Side-chain changes in a minibinder against a DksA C4-type domain protein

A helical tryptophan stands out in the binding site of this target, a DksA C4-type domain-containing protein from Pseudomonadota. The starting design, a minibinder of 76 residues, sets its third helix against that ring. All structures and outcomes below come from a computer model and have not been checked by experiment.

Target sequence: MNQELDNILYHRYPKIFPDRHGDPAETGMCWGFQCGDGWFDIIDGLCAEITRQIKAGAMPPVVATRVKEKSGYLRFYIRDHFNRDANPQAHRLIELAQQQAERTCQQCGRPVELTDAQRWAAMCPACAGEGQLPRITAIENRPESTS

Starting binder sequence: MSPEEREKYFQIFVDVLEAVAKKSPRLTDSLFRRIARSYAQMPYPPPAQVLWYKEQVEKGMEADELLNIIIRDILQ

Predicted structure:
Amino acid sequence: MNQELDNILYHRYPKIFPDRHGDPAETGMCWGFQCGDGWFDIIDGLCAEITRQIKAGAMPPVVATRVKEKSGYLRFYIRDHFNRDANPQAHRLIELAQQQAERTCQQCGRPVELTDAQRWAAMCPACAGEGQLPRITAIENRPESTS
Amino acid sequence: MSPEEREKYFQIFVDVLEAVAKKSPRLTDSLFRRIARSYAQMPYPPPAQVLWYKEQVEKGMEADELLNIIIRDILQ
């Protein structure tokens, strides 16, 4: 996201984002929120509910290690992420946020219903039509491998 | 980021992958293209990420270690 919105989330949830200054060899959270501004409210709502439930004693602490868009989906990774039994309630909350993001343009935040072909950008048609990809000539000129 | 800046950082990233491929047999031509395409398709690529990879090449980080970090960051 833009730096101002990233900094709001870091300030609001310092116990979730201690890795924002971590070693890039060990965490991806040092790269910030690698998604559009349109998902700010979803991430804020997720972090607020996580914080509320931790304070209520309903789940153990949560530390984010990467937050990004990948292949059209919100990815919110935490420490020990693949051991889901360590924090099943956090994974339930993360899944709900992922479902909400699925229906939300990551750039403008408007509700969307994307086709499978549009899923990749996670953006409404207006926002997706504004972007350009870099030239990929160096990729296209590499020999293909059959292995 | 401007189109010129995107091309600049894309070329830096390609140079990183070339350096890794010289030393890591795991970075096949197929995997190289997959990683480069995934990076090129990122809507919000952080410039600091690519510059950090370049720094690790210059510092002599082991090529398979750097490849594992790039796969984590770009493909996962």

Each trial makes one change to the parent, meaning the best binder so far, and is compared with it. A change is carried forward only if it ranks higher.

Trial 1. Glutamate in place of Arg37, in the binder's second helix, leaves predicted binding unchanged. The arginine grazes the target's Ile139, and the glutamate grazes its Ile136. Neither has a charged partner, which may be why reversing the charge is tolerated.

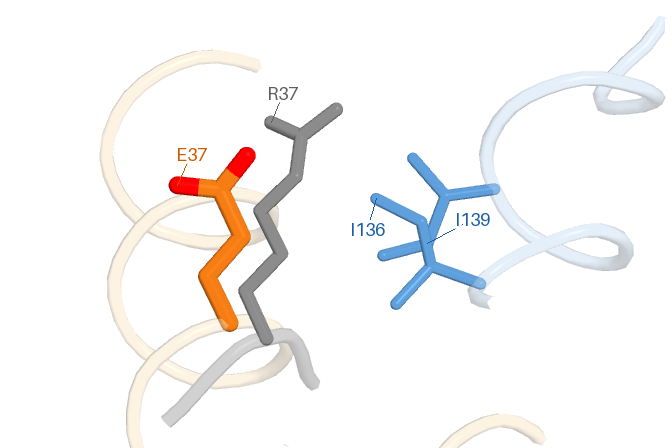
Glutamate in place of Arg37 with the target's Ile136 and Ile139, showing the old side chain in gray, the new one in orange and target residues in blue. Here and below, any dashes link polar atoms that lie close in one sampled model; the text counts only contacts that most of the models share.

Trial 2. With glycine in place of Gln49, in the third helix, the binder ranks lower. The glutamine lies against the target's Trp31, which glycine hardly reaches. The binder's Pro46 gains contact with the ring, but apparently too little to compensate. Glycine may also weaken the helix.

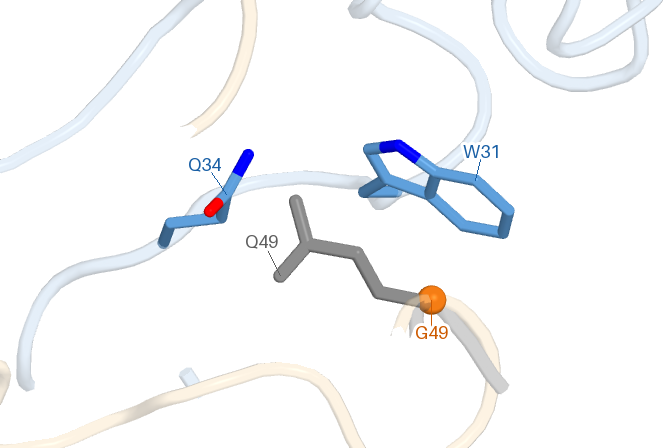
Glycine in place of Gln49, with the target's Trp31 and Gln34.

Trial 3. Methionine in place of Gln76, the binder's C-terminal residue, ranks level with the parent. A backbone hydrogen bond to the target's Lys68 gives way to one with its Tyr77, and the methionine rests on its Phe82. The binder's Gln49 also gains a hydrogen bond to the target's Gln34. The tail seems to have comparable ways of settling.

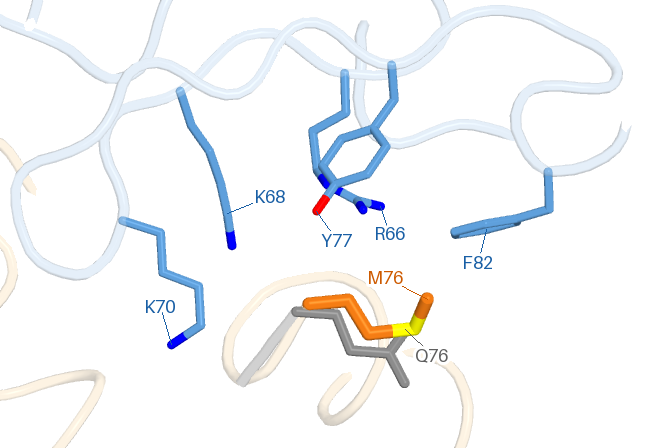
Methionine in place of Gln76, with the target's Lys68, Tyr77 and Phe82.

Trial 4. Asparagine in place of Pro46, in the loop before the third helix, is expected to enhance affinity. Proline packs against the target's Gln34 but cannot donate a hydrogen bond. Asparagine bonds to the backbone of the target's Trp31, while the binder's Gln49 bonds to Gln34. That second bond also appears in trial 3 without benefit, so the asparagine's own bond is the likelier cause. This variant becomes the parent.

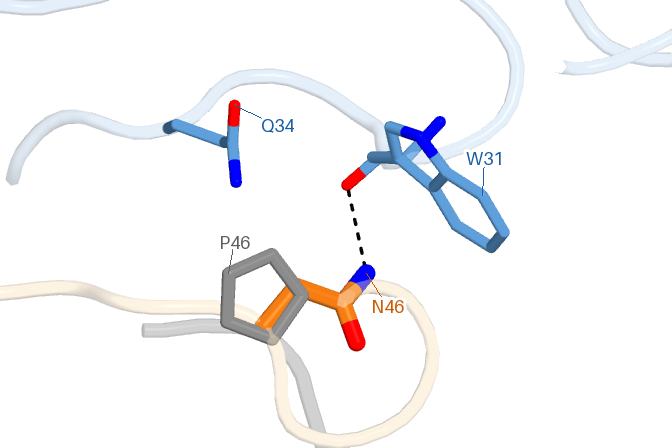
Asparagine in place of Pro46, with the target's Trp31 and Gln34.

Trial 5. Predicted affinity holds steady with asparagine in place of Glu7, in the first helix. The glutamate only brushes the target's Pro134 and Arg135, and the shorter asparagine makes no lasting contact. There is probably little to lose here.

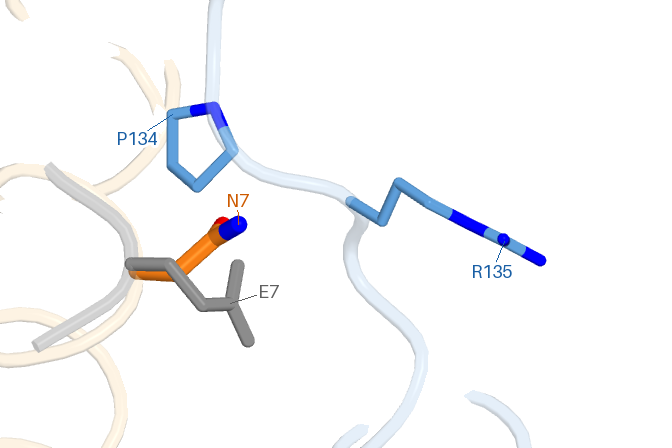
Asparagine in place of Glu7, with the target's Pro134 and Arg135.

Trial 6. Glycine in place of Ile69, in the fourth helix, reduces predicted binding. The isoleucine covers the target's Ala25, a contact that glycine gives up. Elsewhere the binder loses contacts with the target's Pro134 and Arg142, while its Asp73 gains a salt bridge to the target's Arg66. Lost hydrophobic packing and a less stable helix are both plausible causes.

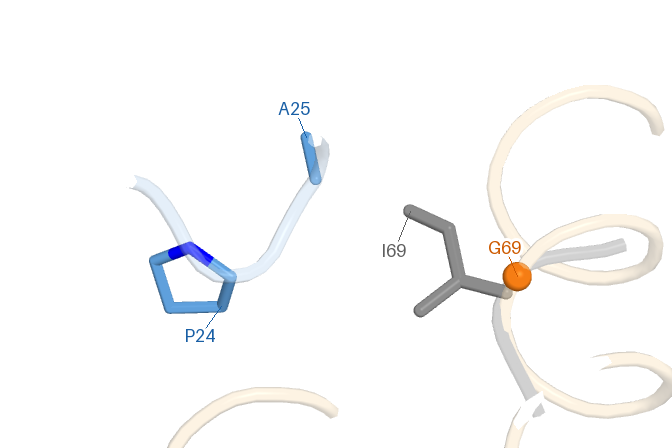
Glycine in place of Ile69, with the target's Pro24 and Ala25.

Trial 7. Glutamine in place of Phe32, in the second helix, makes no real difference to the ranking. The phenylalanine leans on the target's Arg142, whereas glutamine finds no stable partner. The salt bridge from the binder's Asp29 to Arg142 also goes, amid other shifts nearby, suggesting that this arginine contributes little.

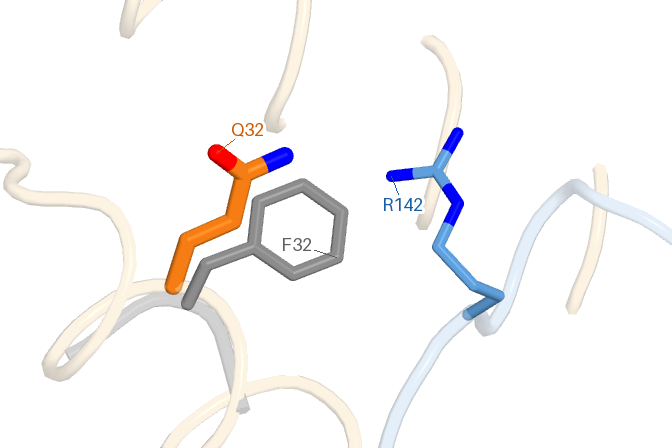
Glutamine in place of Phe32, with the target's Arg142.

Trial 8. With aspartate in place of Ser38, also in the second helix, predicted affinity stays about the same. A hydrogen bond to the target's Lys70 becomes a salt bridge. The charges are complementary, but the cost of taking them out of water may cancel the gain.

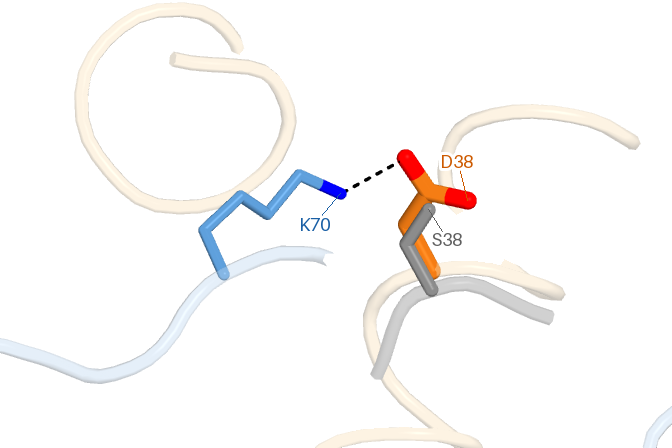
Aspartate in place of Ser38, with the target's Lys70.

Trial 9. Lysine in place of Pro43, in the loop after the second helix, makes the binder more likely to bind, by the model. Proline packs only against the target's Met123. Lysine keeps that contact and extends along the target's Glu69, Trp120 and Ala121, forming a salt bridge with Glu69 and a hydrogen bond to the Trp120 backbone. The site appears to suit a long carbon chain with a positive tip. The gain comes despite lost contacts with the target's Pro134 and Arg142. This variant, which retains Asn46, is the new parent.

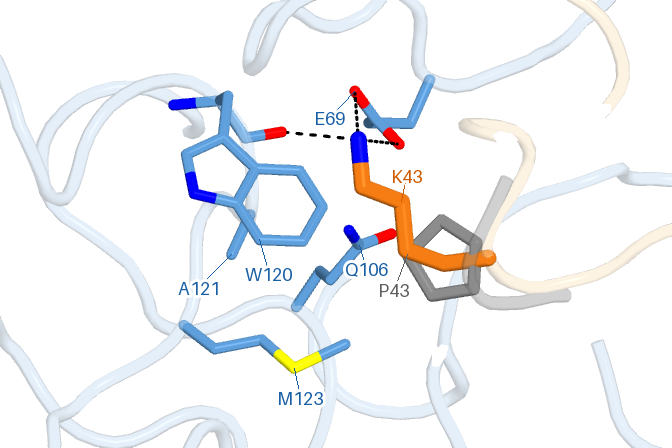
Lysine in place of Pro43, with the target's Glu69, Trp120, Ala121 and Met123.

Trial 10. Tryptophan in place of Ile69 lowers predicted affinity. Both side chains pack against the target's Ala25, so the contacts do not explain the drop. Since glycine also ranks lower, this fourth-helix position may need a moderately sized side chain.

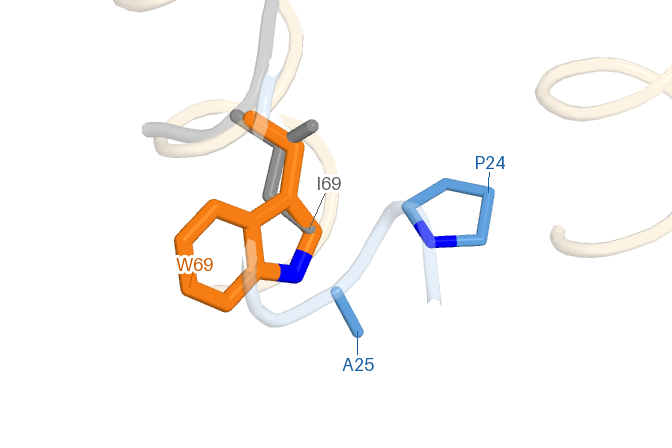
Tryptophan in place of Ile69, with the target's Pro24 and Ala25.

Trial 11. Leucine in place of Ser2, near the binder's N-terminus, has no clear effect on predicted binding. Neither residue stays in contact with the target, so the added hydrophobic surface presumably goes unused. Elsewhere, the binder's Asp29 comes near the like-charged Glu144 of the target, at no evident cost.

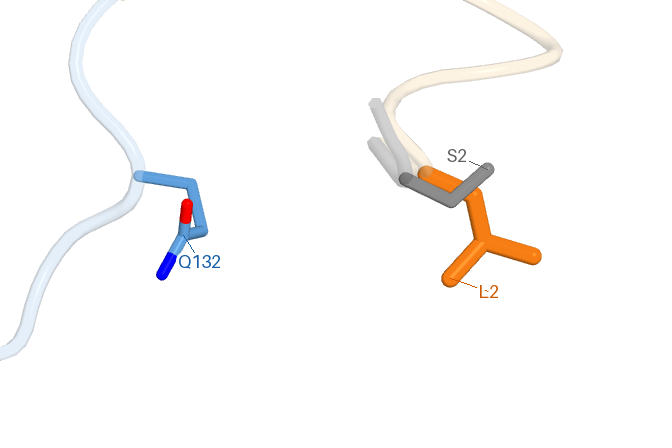
Leucine in place of Ser2, with the target's Gln132.

Trial 12. The ranking is essentially unchanged by tyrosine in place of Leu75, at the end of the fourth helix. Leucine skims the target's Lys70, and tyrosine also skims its Arg75 and Tyr77. The binder's Arg72 loses bonds to the target's Thr27 and Arg66, while the binder's Asp73 and Gln76 engage Arg66. These exchanges may balance.

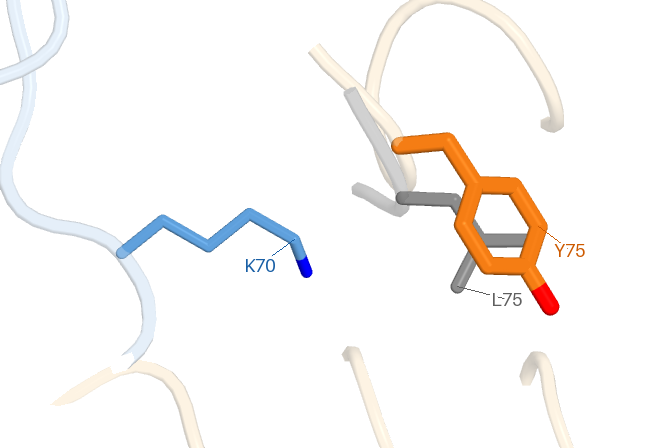
Tyrosine in place of Leu75, with the target's Lys70.

Trial 13. Valine in place of Ser2 ranks alongside the parent. Like serine and leucine, it has no steady hold on the target. The binder's Glu18 and Phe32 regain contact with the target's Arg142, with no predicted benefit.

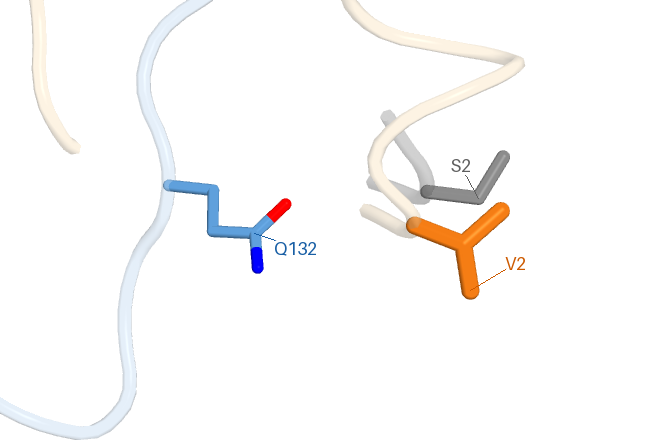
Valine in place of Ser2, with the target's Gln132.

Trial 14. With isoleucine in place of Ala48, in the third helix, the binder is far less likely to bind, by the model. The alanine's methyl group sits against the target's Trp31. The variant cannot be placed on the target with confidence, so its contacts are unknown. A reasonable inference is that the larger, branched side chain has no room beside the ring.

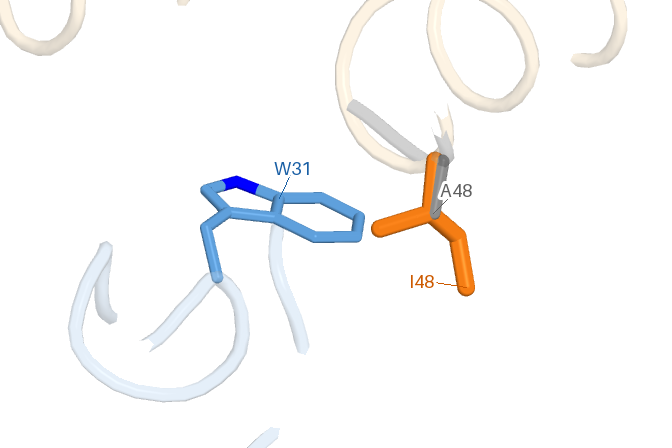
Isoleucine in place of Ala48, overlaid on the parent's pose, with the target's Trp31.

Trial 15. Lysine in place of Arg72, in the fourth helix, leaves predicted affinity much as it was. The arginine hydrogen-bonds to the backbone of the target's Pro24, Ala25 and Thr27, and also contacts the like-charged Arg66. Lysine keeps only a glancing contact with Arg66. Relief of repulsion, or new bonds to the target's Arg142 and Ser145 elsewhere, might offset the loss, but the contacts do not settle this.

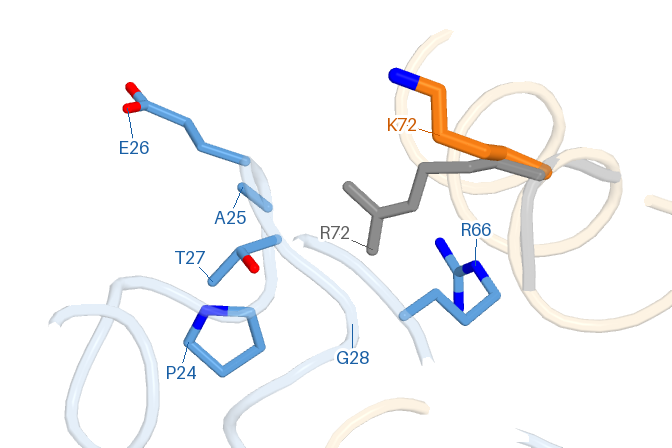
Lysine in place of Arg72, with the target's Pro24, Ala25, Thr27 and Arg66.

Trial 16. Isoleucine in place of Ala40, in the second helix, ranks neither higher nor lower. Alanine lightly touches the target's Pro134 and Ile136, and isoleucine is just as loosely placed by its Leu133, Ile136 and Ile139. Contacts with the target's Arg142 and Lys70 return elsewhere. Unlike position 48, this spot seems to have spare room.

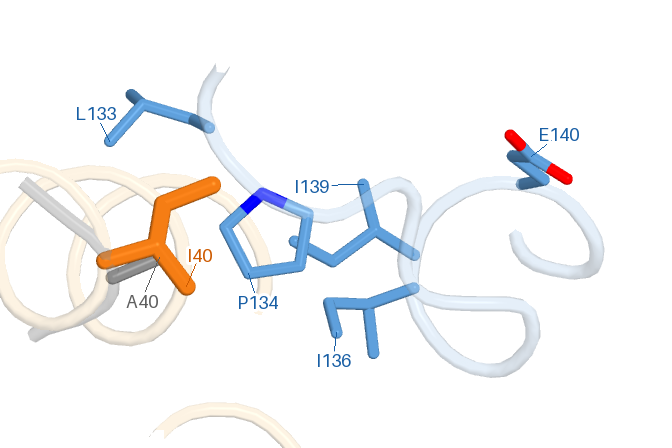
Isoleucine in place of Ala40, with the target's Leu133, Pro134, Ile136 and Ile139.

Trial 17. Glycine in place of Asn46 is expected to reduce affinity. The hydrogen bond to the backbone of the target's Trp31 disappears. The binder's Ala48 also loses contact with Trp31, and its Trp52 and Arg72 lose contacts with the target's Ala25, although its Asp73 gains a bond to Trp31. With both proline and glycine ranking below it, asparagine appears to help seat the binder on this patch.

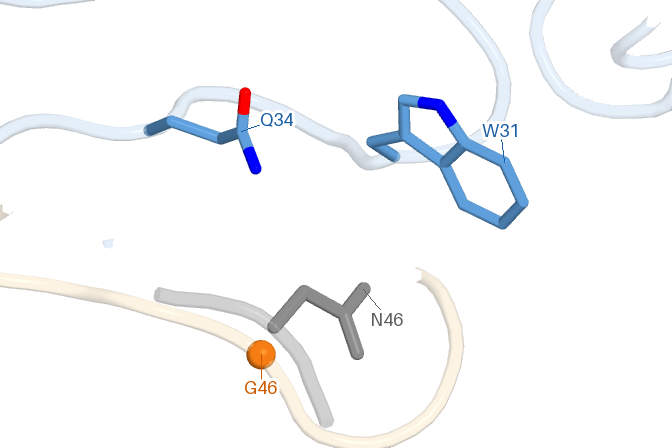
Glycine in place of Asn46, with the target's Trp31 and Gln34.

Trial 18. Predicted binding is unchanged with tyrosine in place of Phe10, in the first helix. Phenylalanine rests on the target's Arg135, while tyrosine packs against its Ile139 and hydrogen-bonds to that residue's backbone. The two arrangements seem about equally favorable.

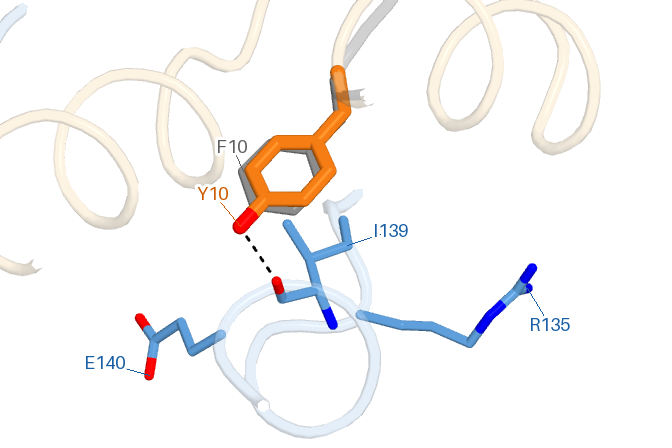
Tyrosine in place of Phe10, with the target's Arg135 and Ile139.

The best design overall is the variant from trial 9, with lysine in place of Pro43 and asparagine in place of Pro46. It ranks far higher than the starting design, and its interface is predicted with confidence.

Final binder sequence: MSPEEREKYFQIFVDVLEAVAKKSPRLTDSLFRRIARSYAQMKYPNPAQVLWYKEQVEKGMEADELLNIIIRDILQ

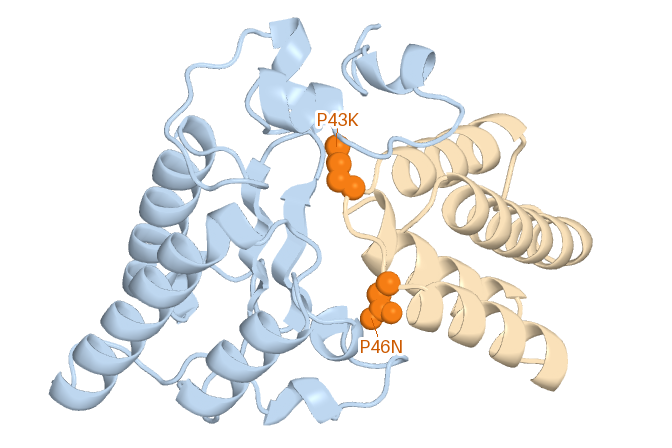
The final complex, with the target in pale blue, the binder in pale orange and the side chains that differ from the start as orange spheres.

The predictions favor a binder that fits closely around the target's Trp31. That means a small side chain at binder position 48, glutamine against the ring at 49, and asparagine at 46 bonding to the target backbone. They also favor a long, positive side chain at 43, reaching the target's Glu69 and Trp120, and a medium-sized hydrophobic one at 69, over the target's Ala25. The binder's Tyr44 and Trp52 are well embedded in the interface, but no trial tests them.

The predictions disfavor added bulk at 48 most strongly, followed by glycine at 46, 49 or 69 and tryptophan at 69. Changes at the binder's ends, and contacts gained or lost along the target's C-terminal stretch around Arg142, appear to matter little.